# Side-chain replacements in a nanobody against a short-chain dehydrogenase

The site on this short-chain dehydrogenase from an Actinomycetes bacterium posed a mixed chemical problem. Exposed tryptophans and aliphatic groups lay among charges of both signs, so a binder had to cover nonpolar surface while satisfying polar neighbours.

Target sequence: MPTLLTFGARNVGRVLARELARDGWNSAGVARMQMTGGSARRGMPTRGPWAAAAFATRALTQSVAAELRERNVHVALVIVDAIIESEKTADWLKGDPAEKSASMEEIARAIAYLHAQSPRAWTHELQLTPALETWVP

Starting nanobody: QVQLVESGGGLVQAGGSLRLSCGASGTIDYINKMGWYRQASGKQRELVASIWSDGLTSYADSVKGRFTISRDNAKNTVYLQMNSLKPEDTAVYYCKALTSGDMDVYSYWGQGTQVTVSS

Folding the sequences together gives this model.
Amino acid sequence: MPTLLTFGARNVGRVLARELARDGWNSAGVARMQMTGGSARRGMPTRGPWAAAAFATRALTQSVAAELRERNVHVALVIVDAIIESEKTADWLKGDPAEKSASMEEIARAIAYLHAQSPRAWTHELQLTPALETWVP
Amino acid sequence: QVQLVESGGGLVQAGGSLRLSCGASGTIDYINKMGWYRQASGKQRELVASIWSDGLTSYADSVKGRFTISRDNAKNTVYLQMNSLKPEDTAVYYCKALTSGDMDVYSYWGQGTQVTVSS
């Protein structure tokens, strides 16, 4: 049976688990998901080491997905190409348009969508980019 | 890893101008957002102005139209042009930088520069 495991930043993963649980979603029969930032899709000036690490994570996620597919485990990479609004970032984002940052609730909704996918249409990579983010692949 | 150094503070008469600058340096230098905060004696630190690397700005209502924030991404430097200064603008001004990596965020503060506006 597939099981949802949230990877990525410690605080983000915990908040996402709470949002999914609040919506009545349980962990039985869920997929594995890896999360990373926009550095997995693009190198920025002076961010070469970050981009190299993120691209390596993307490659590793592909290998794990191929390995676990035969066990009926959906492995996906969720790329959040933005600063995520959270308790840690709330003060920095005060006064900015909401569409400059990513929403935990919208990320959780996207993950719930991936979890509900049939094996006939599993998503491997999903990029979430707020409307005011200027770097889009 | 990011070090912030402010300059440009000082004493100025009401109605005058000052330009603050804050240079950022360190091992890894992409800085998503930079800004200025201030803390008057006996009060909490408050946001004055901020600017994203793509140029999006925000200002506190009390400084709109008088202060202008700008940045030079090539130098990792943020500036605050303060015009029409009032005694109420007297405070220690702090530079702040926000950087992110691998879904985490990091913030850095400068040590502050005093701005004093006399009547």

Structures and binding changes alike were computed by a predictive model, not measured. Numbering is sequential along each chain, without antibody-specific conventions. Each candidate was made from, and compared with, the working design, meaning the best so far.

## 1. S50K and D104A

Binder S50 (CDR2) barely reached target D96, and binder D104 (CDR3) grazed target A9. The variant showed greatly reduced predicted binding and was discarded. No reliable pose emerged, leaving the cause unclear.

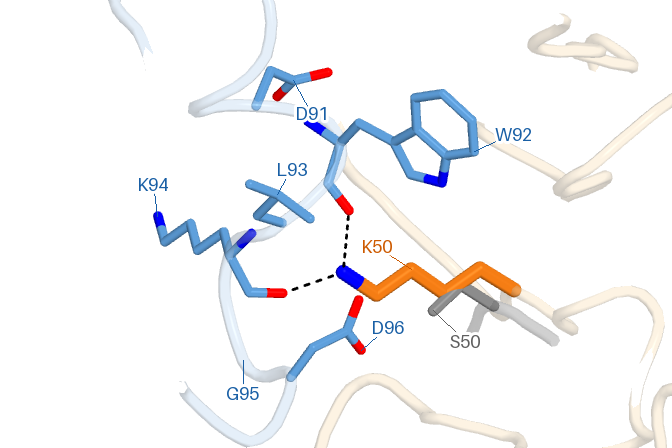
S50K near target W92 and D96, with the old side chain gray, the new one orange and target residues blue. Here and below, any dashes link polar atoms that lie close in one sampled model; the text goes by what most predictions agree on, which may be fewer bonds.

## 2. N32E and K33W

In CDR1, N32 lay at the fringe of target R47 and I83, while K33 bonded to the target's W92 backbone and paired with its D96. With both replacements applied, predicted binding fell sharply, and neither was kept. The pose was uncertain, but tryptophan cannot supply lysine's salt bridge, a plausible cost.

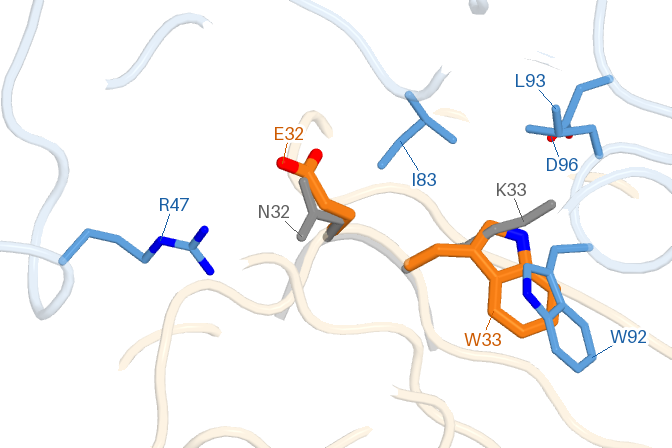
N32E and K33W, overlaid on the earlier pose, near target R47, W92 and D96.

## 3. I28F, K96T and D104L

Binder I28 (CDR1) and D104 skimmed target T46 and A9, respectively, and binder K96 (CDR3) rested on target W92. The computed call was that binding went down, so the set was dropped. Without a dependable pose, no single replacement could be blamed.

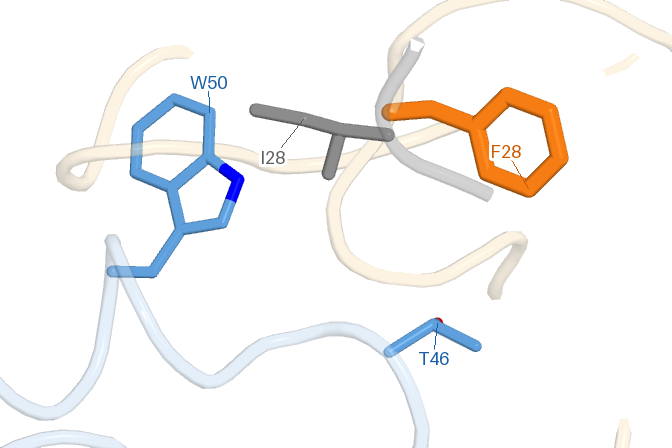
I28F, overlaid on the earlier pose, near target T46 and W50.

## 4. S58N and S100E

Binder S58 (CDR2) hydrogen-bonded to target D96 and the G95 backbone, and binder S100 (CDR3) bonded through its backbone to target R47. The variant showed essentially unchanged predicted binding and was not adopted. N58 and E100 traded those bonds for packing on target G95 and I83. A new salt bridge from binder D104 to target K88 may have compensated.

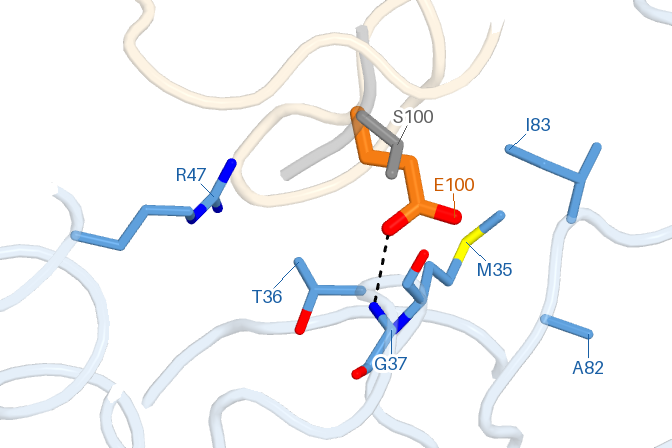
S100E near target R47 and I83.

## 5. L56E, D102E and S107E

Binder L56 (CDR2) packed against target P97 and K100, while CDR3 residues D102 and S107 lay on target W50 and W92. With these replacements, binding was predicted to weaken, and they were rejected. No trustworthy pose resulted, though added charge may have suited these largely nonpolar contacts poorly.

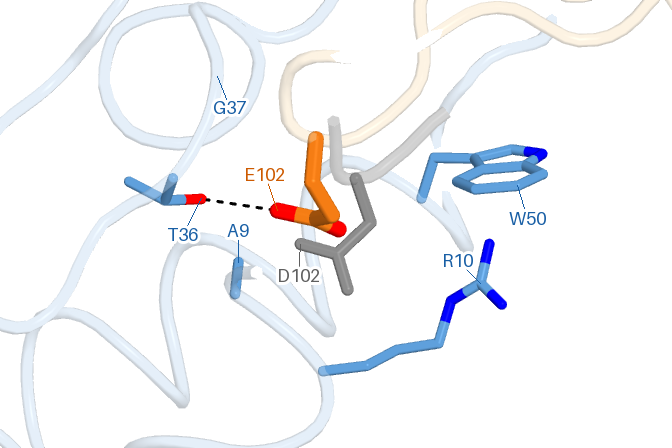
D102E near target G37 and W50.

## 6. D29G and S100G

Binder D29 (CDR1) brushed target T46, and binder S100 made its backbone bond to target R47. The computed call was flat, and the working design stood. G29 remained marginal and G100 lost the bond, suggesting that neither original residue was essential.

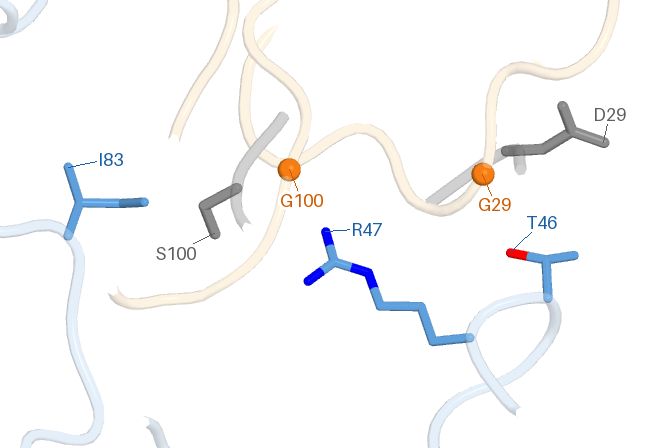
D29G and S100G near target T46, R47 and I83.

## 7. K96R and G101P

Binder K96 lay on target W92, and binder G101 (CDR3) hardly touched target R47 and W50. The variant showed improved predicted binding and became the working design. R96 kept the packing and added a salt bridge to target D91. P101 packed on target W50 and bonded through its backbone to target S39, while binder D29 and N32 engaged R47. Arginine's reach and proline's rigidity could both have helped.

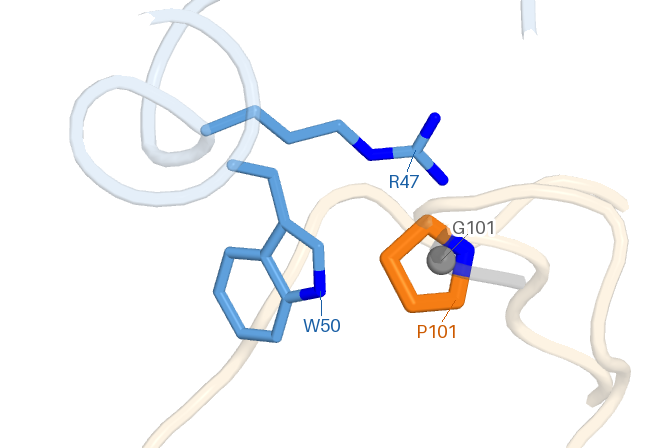
G101P near target R47 and W50.

## 8. I28L and D54F

Binder I28 only grazed target T46, whereas binder D54 (CDR2) paired with target K100 and packed on T134. With both applied, predicted binding was much weaker, and the pair was discarded. No credible pose was obtained, but removing the carboxylate beside a lysine seemed the likelier cause.

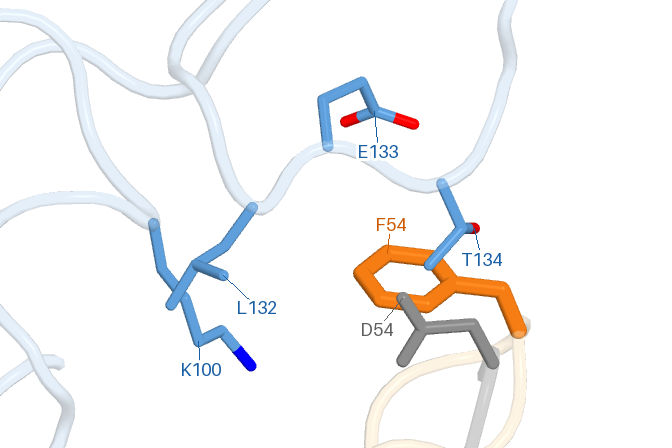
D54F near target K100 and T134.

## 9. K33L and P101L

Binder K33 held target W92 and D96, and binder P101 contacted target S39 and W50. The computed call was down, and neither was retained. The leucines still packed on the tryptophans, but the salt bridge and both hydrogen bonds to or through backbone vanished. Nonpolar contact apparently could not substitute for them.

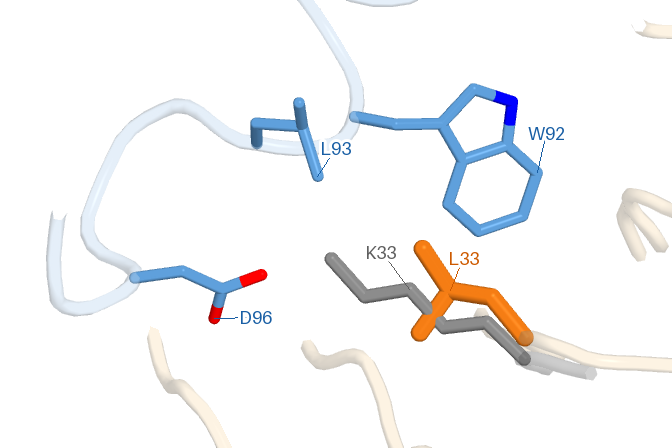
K33L near target W92, L93 and D96.

## 10. D29S, D102Y and M103E

Binder D29 paired with target R47, and binder D102 bonded to the target's G37 backbone. Binder M103 (CDR3) nestled among target A9, M35, T36, V80 and I84. The variant showed reduced predicted binding and was dropped. S29 bonded to target T46 instead, Y102 lay on target A54, and E103 retained only A9. Charge probably suited that hydrophobic pocket badly, although bonds from CDR1 to R47 were also lost.

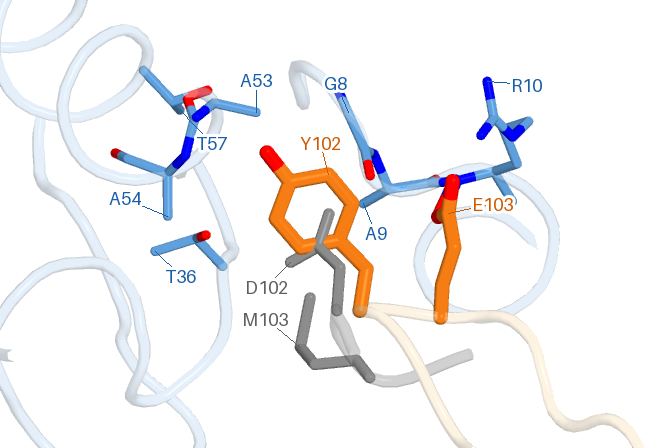
D102Y and M103E near target A9, T36 and A54.

## 11. R96K and M103F

Binder R96 engaged target D91 and W92, and binder M103 occupied the hydrophobic pocket. With both applied, predicted binding was maintained, and the working design stayed. K96 made no stable contact, whereas F103 additionally reached target V12 and G37. Fuller packing may have offset the lost salt bridge.

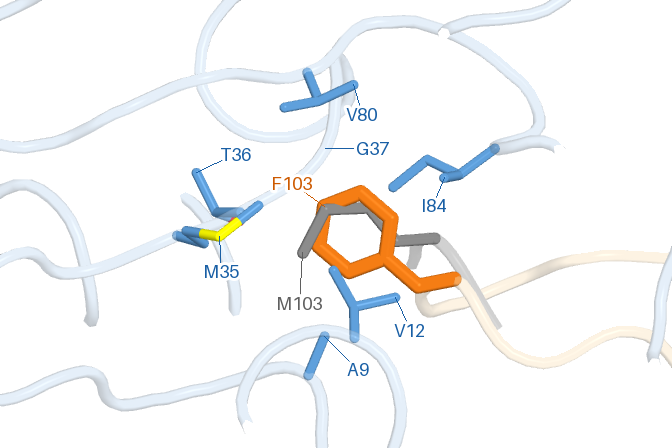
M103F among target A9, V12, M35, V80 and I84.

## 12. N32D, M103F and S107D

Binder N32 hydrogen-bonded to target R47, binder M103 sat in the pocket, and binder S107 had no stable partner. The computed call was up, and all three were carried forward. D32 formed a salt bridge with R47, F103 again filled the pocket more fully, and D107 hydrogen-bonded to and packed on target W92. Each was chemically plausible, but their contributions were not separated.

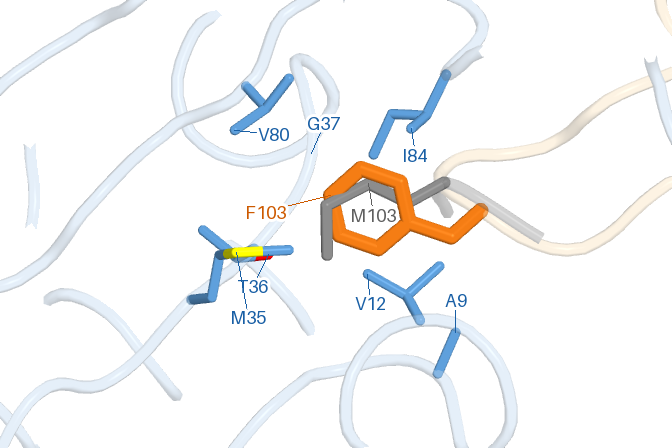
M103F beside target V12, M35, G37 and I84.

## 13. K33R and A97S

Binder K33 gripped target W92 and D96, while binder A97 (CDR3) scarcely met W92. The variant showed reduced predicted binding and was rejected. R33 reproduced the lysine's interactions and S97 stayed peripheral, so their own contacts did not explain the decline.

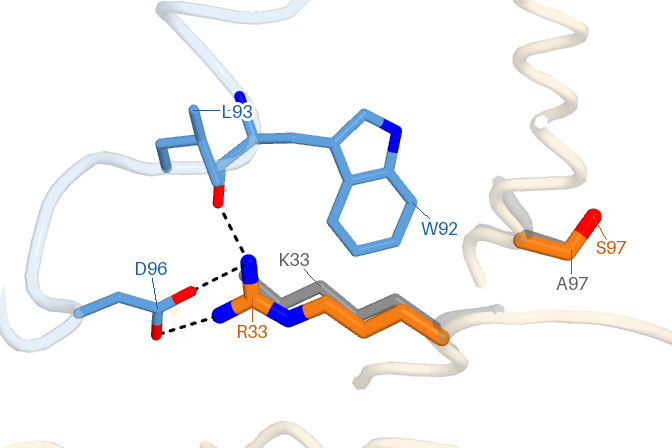
K33R and A97S near target W92 and D96.

## 14. L56M, L98T and S100N

Binder L56 lay against target P97 and K100, L98 (CDR3) covered target W92, and S100 lightly touched target R47 and I83. With these applied, binding was expected to weaken, and none was kept. M56 preserved its packing, T98 added a bond to W92, and N100 bonded to the target's A82 backbone. Losing the salt bridges from binder D29 and R96 may have outweighed those additions.

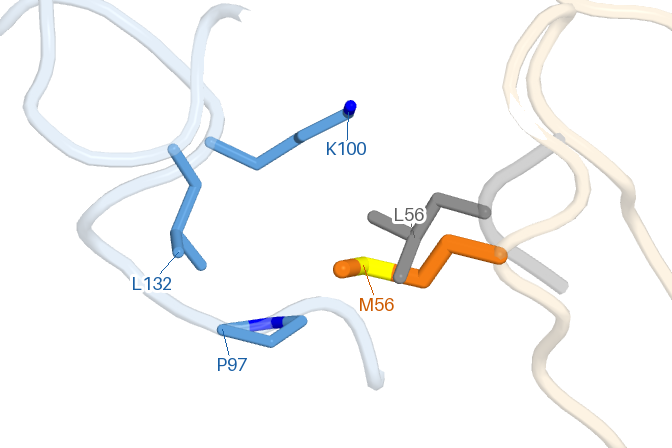
L56M near target P97 and K100.

## 15. S58T and T99V

Binder S58 bonded to target G95 and D96, and binder T99 (CDR3) skirted target R47. The computed call was up, making this the working design. T58 kept the D96 bond and packed on G95, while V99 remained marginal. Binder D102 gained contacts with target G38, S39 and W50, although binder D29 released R47. The benefit may have come indirectly, through reseating of CDR3.

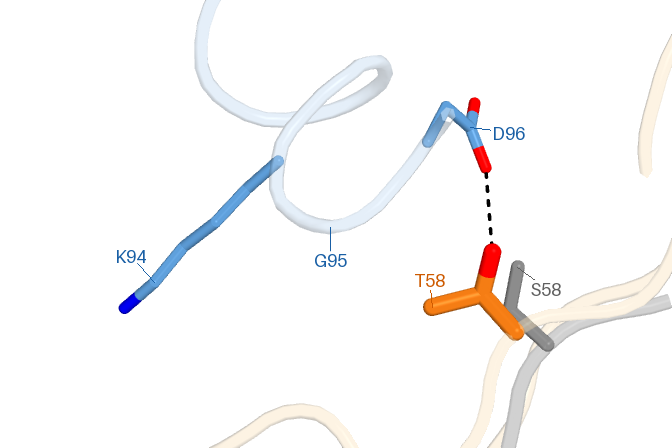
S58T near target G95 and D96.

## 16. Y106R and D107F

In CDR3, Y106 packed on target W50 and D107 hydrogen-bonded to target W92. The variant showed reduced predicted binding and was set aside. F107 spread over target K88, T89 and W92 without that bond, and R106 barely reached W50. Binder D102 and D104 also let go of W50, so uncovering this ring was a likely cost.

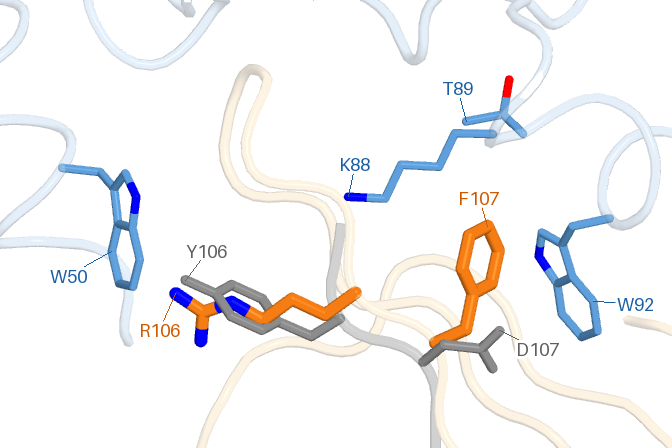
Y106R and D107F near target W50, K88, T89 and W92.

## 17. V99E and S100Y

Binder V99 grazed target R47, to which binder S100 made a backbone bond. With both applied, predicted binding was about the same, and the working design was retained. E99 formed no salt bridge. Y100 kept its bond and added contacts with target I83, I84 and T89, so a larger footprint brought no evident net benefit.

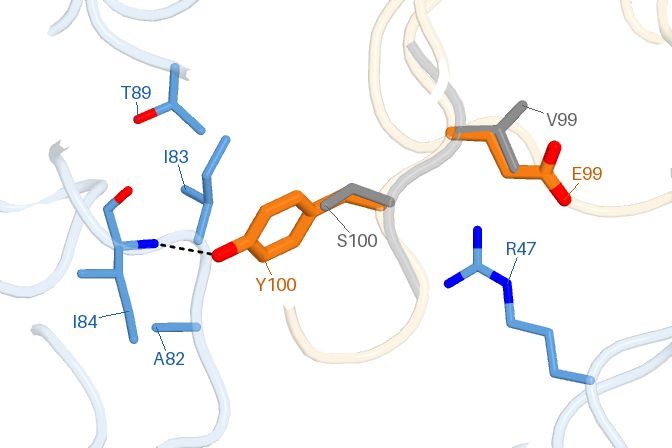
V99E and S100Y near target R47, I83, I84 and T89.

## 18. Y30F, F103Y and Y106V

Binder Y30 (CDR1) contacted target M44, T46 and R47, F103 filled the pocket, and Y106 lay on target W50. The computed call was down, and the set was discarded. F30 preserved its contacts, Y103 bonded to the target's T36 backbone but lost G37, and V106 disengaged. Binder D102 also released target G38 and S39, suggesting a loosened CDR3.

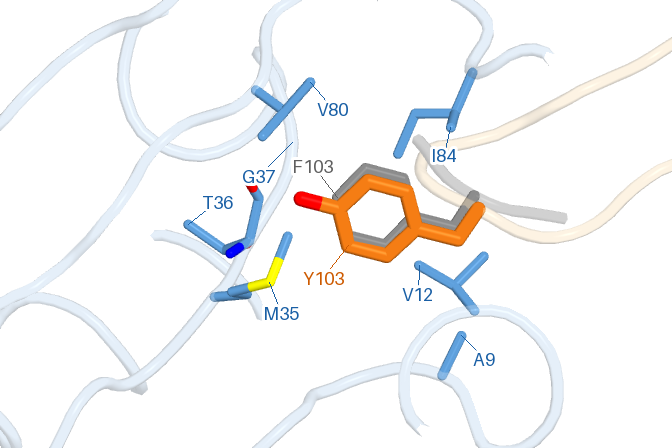
F103Y among target A9, M35, T36, V80 and I84.

## The final design and the site's preferences

Candidate 15 was the best overall, carrying N32D, S58T, K96R, T99V, G101P, M103F and S107D. Its predicted binding was far better than the starting nanobody's, with moderate confidence in the modelled interface.

Final sequence: QVQLVESGGGLVQAGGSLRLSCGASGTIDYIDKMGWYRQASGKQRELVASIWSDGLTTYADSVKGRFTISRDNAKNTVYLQMNSLKPEDTAVYYCRALVSPDFDVYDYWGQGTQVTVSS

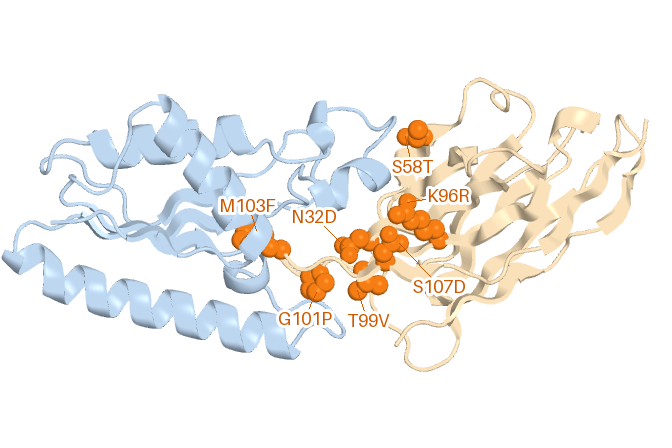
The final complex, with the target pale blue, the binder pale orange and side chains differing from the start as orange spheres.

Because replacements came in groups, individual preferences remained inferences. The predictions favored complementary charges, with binder D32, K33, D54 and R96 facing target R47, D96, K100 and D91, respectively. They favored a large hydrophobic side chain, such as phenylalanine, at binder position 103, in the pocket around target M35, V80 and I84.

The favored design also covered both target tryptophans: W50 with binder P101 and Y106, and W92 with binder L98 and the hydrogen-bonding D107. Binder D102 bonded to target G38 and S39, and T58 to target D96. Binder Y30, W52 and L56 supplied further packing throughout, while position 100 tolerated varied side chains.

The predictions disfavored candidates that replaced binder K33, even with arginine, removed the acid at 54, put polar groups at 103, or gave up the aromatic ring at 106. Additional contacts alone did not reliably improve predicted binding.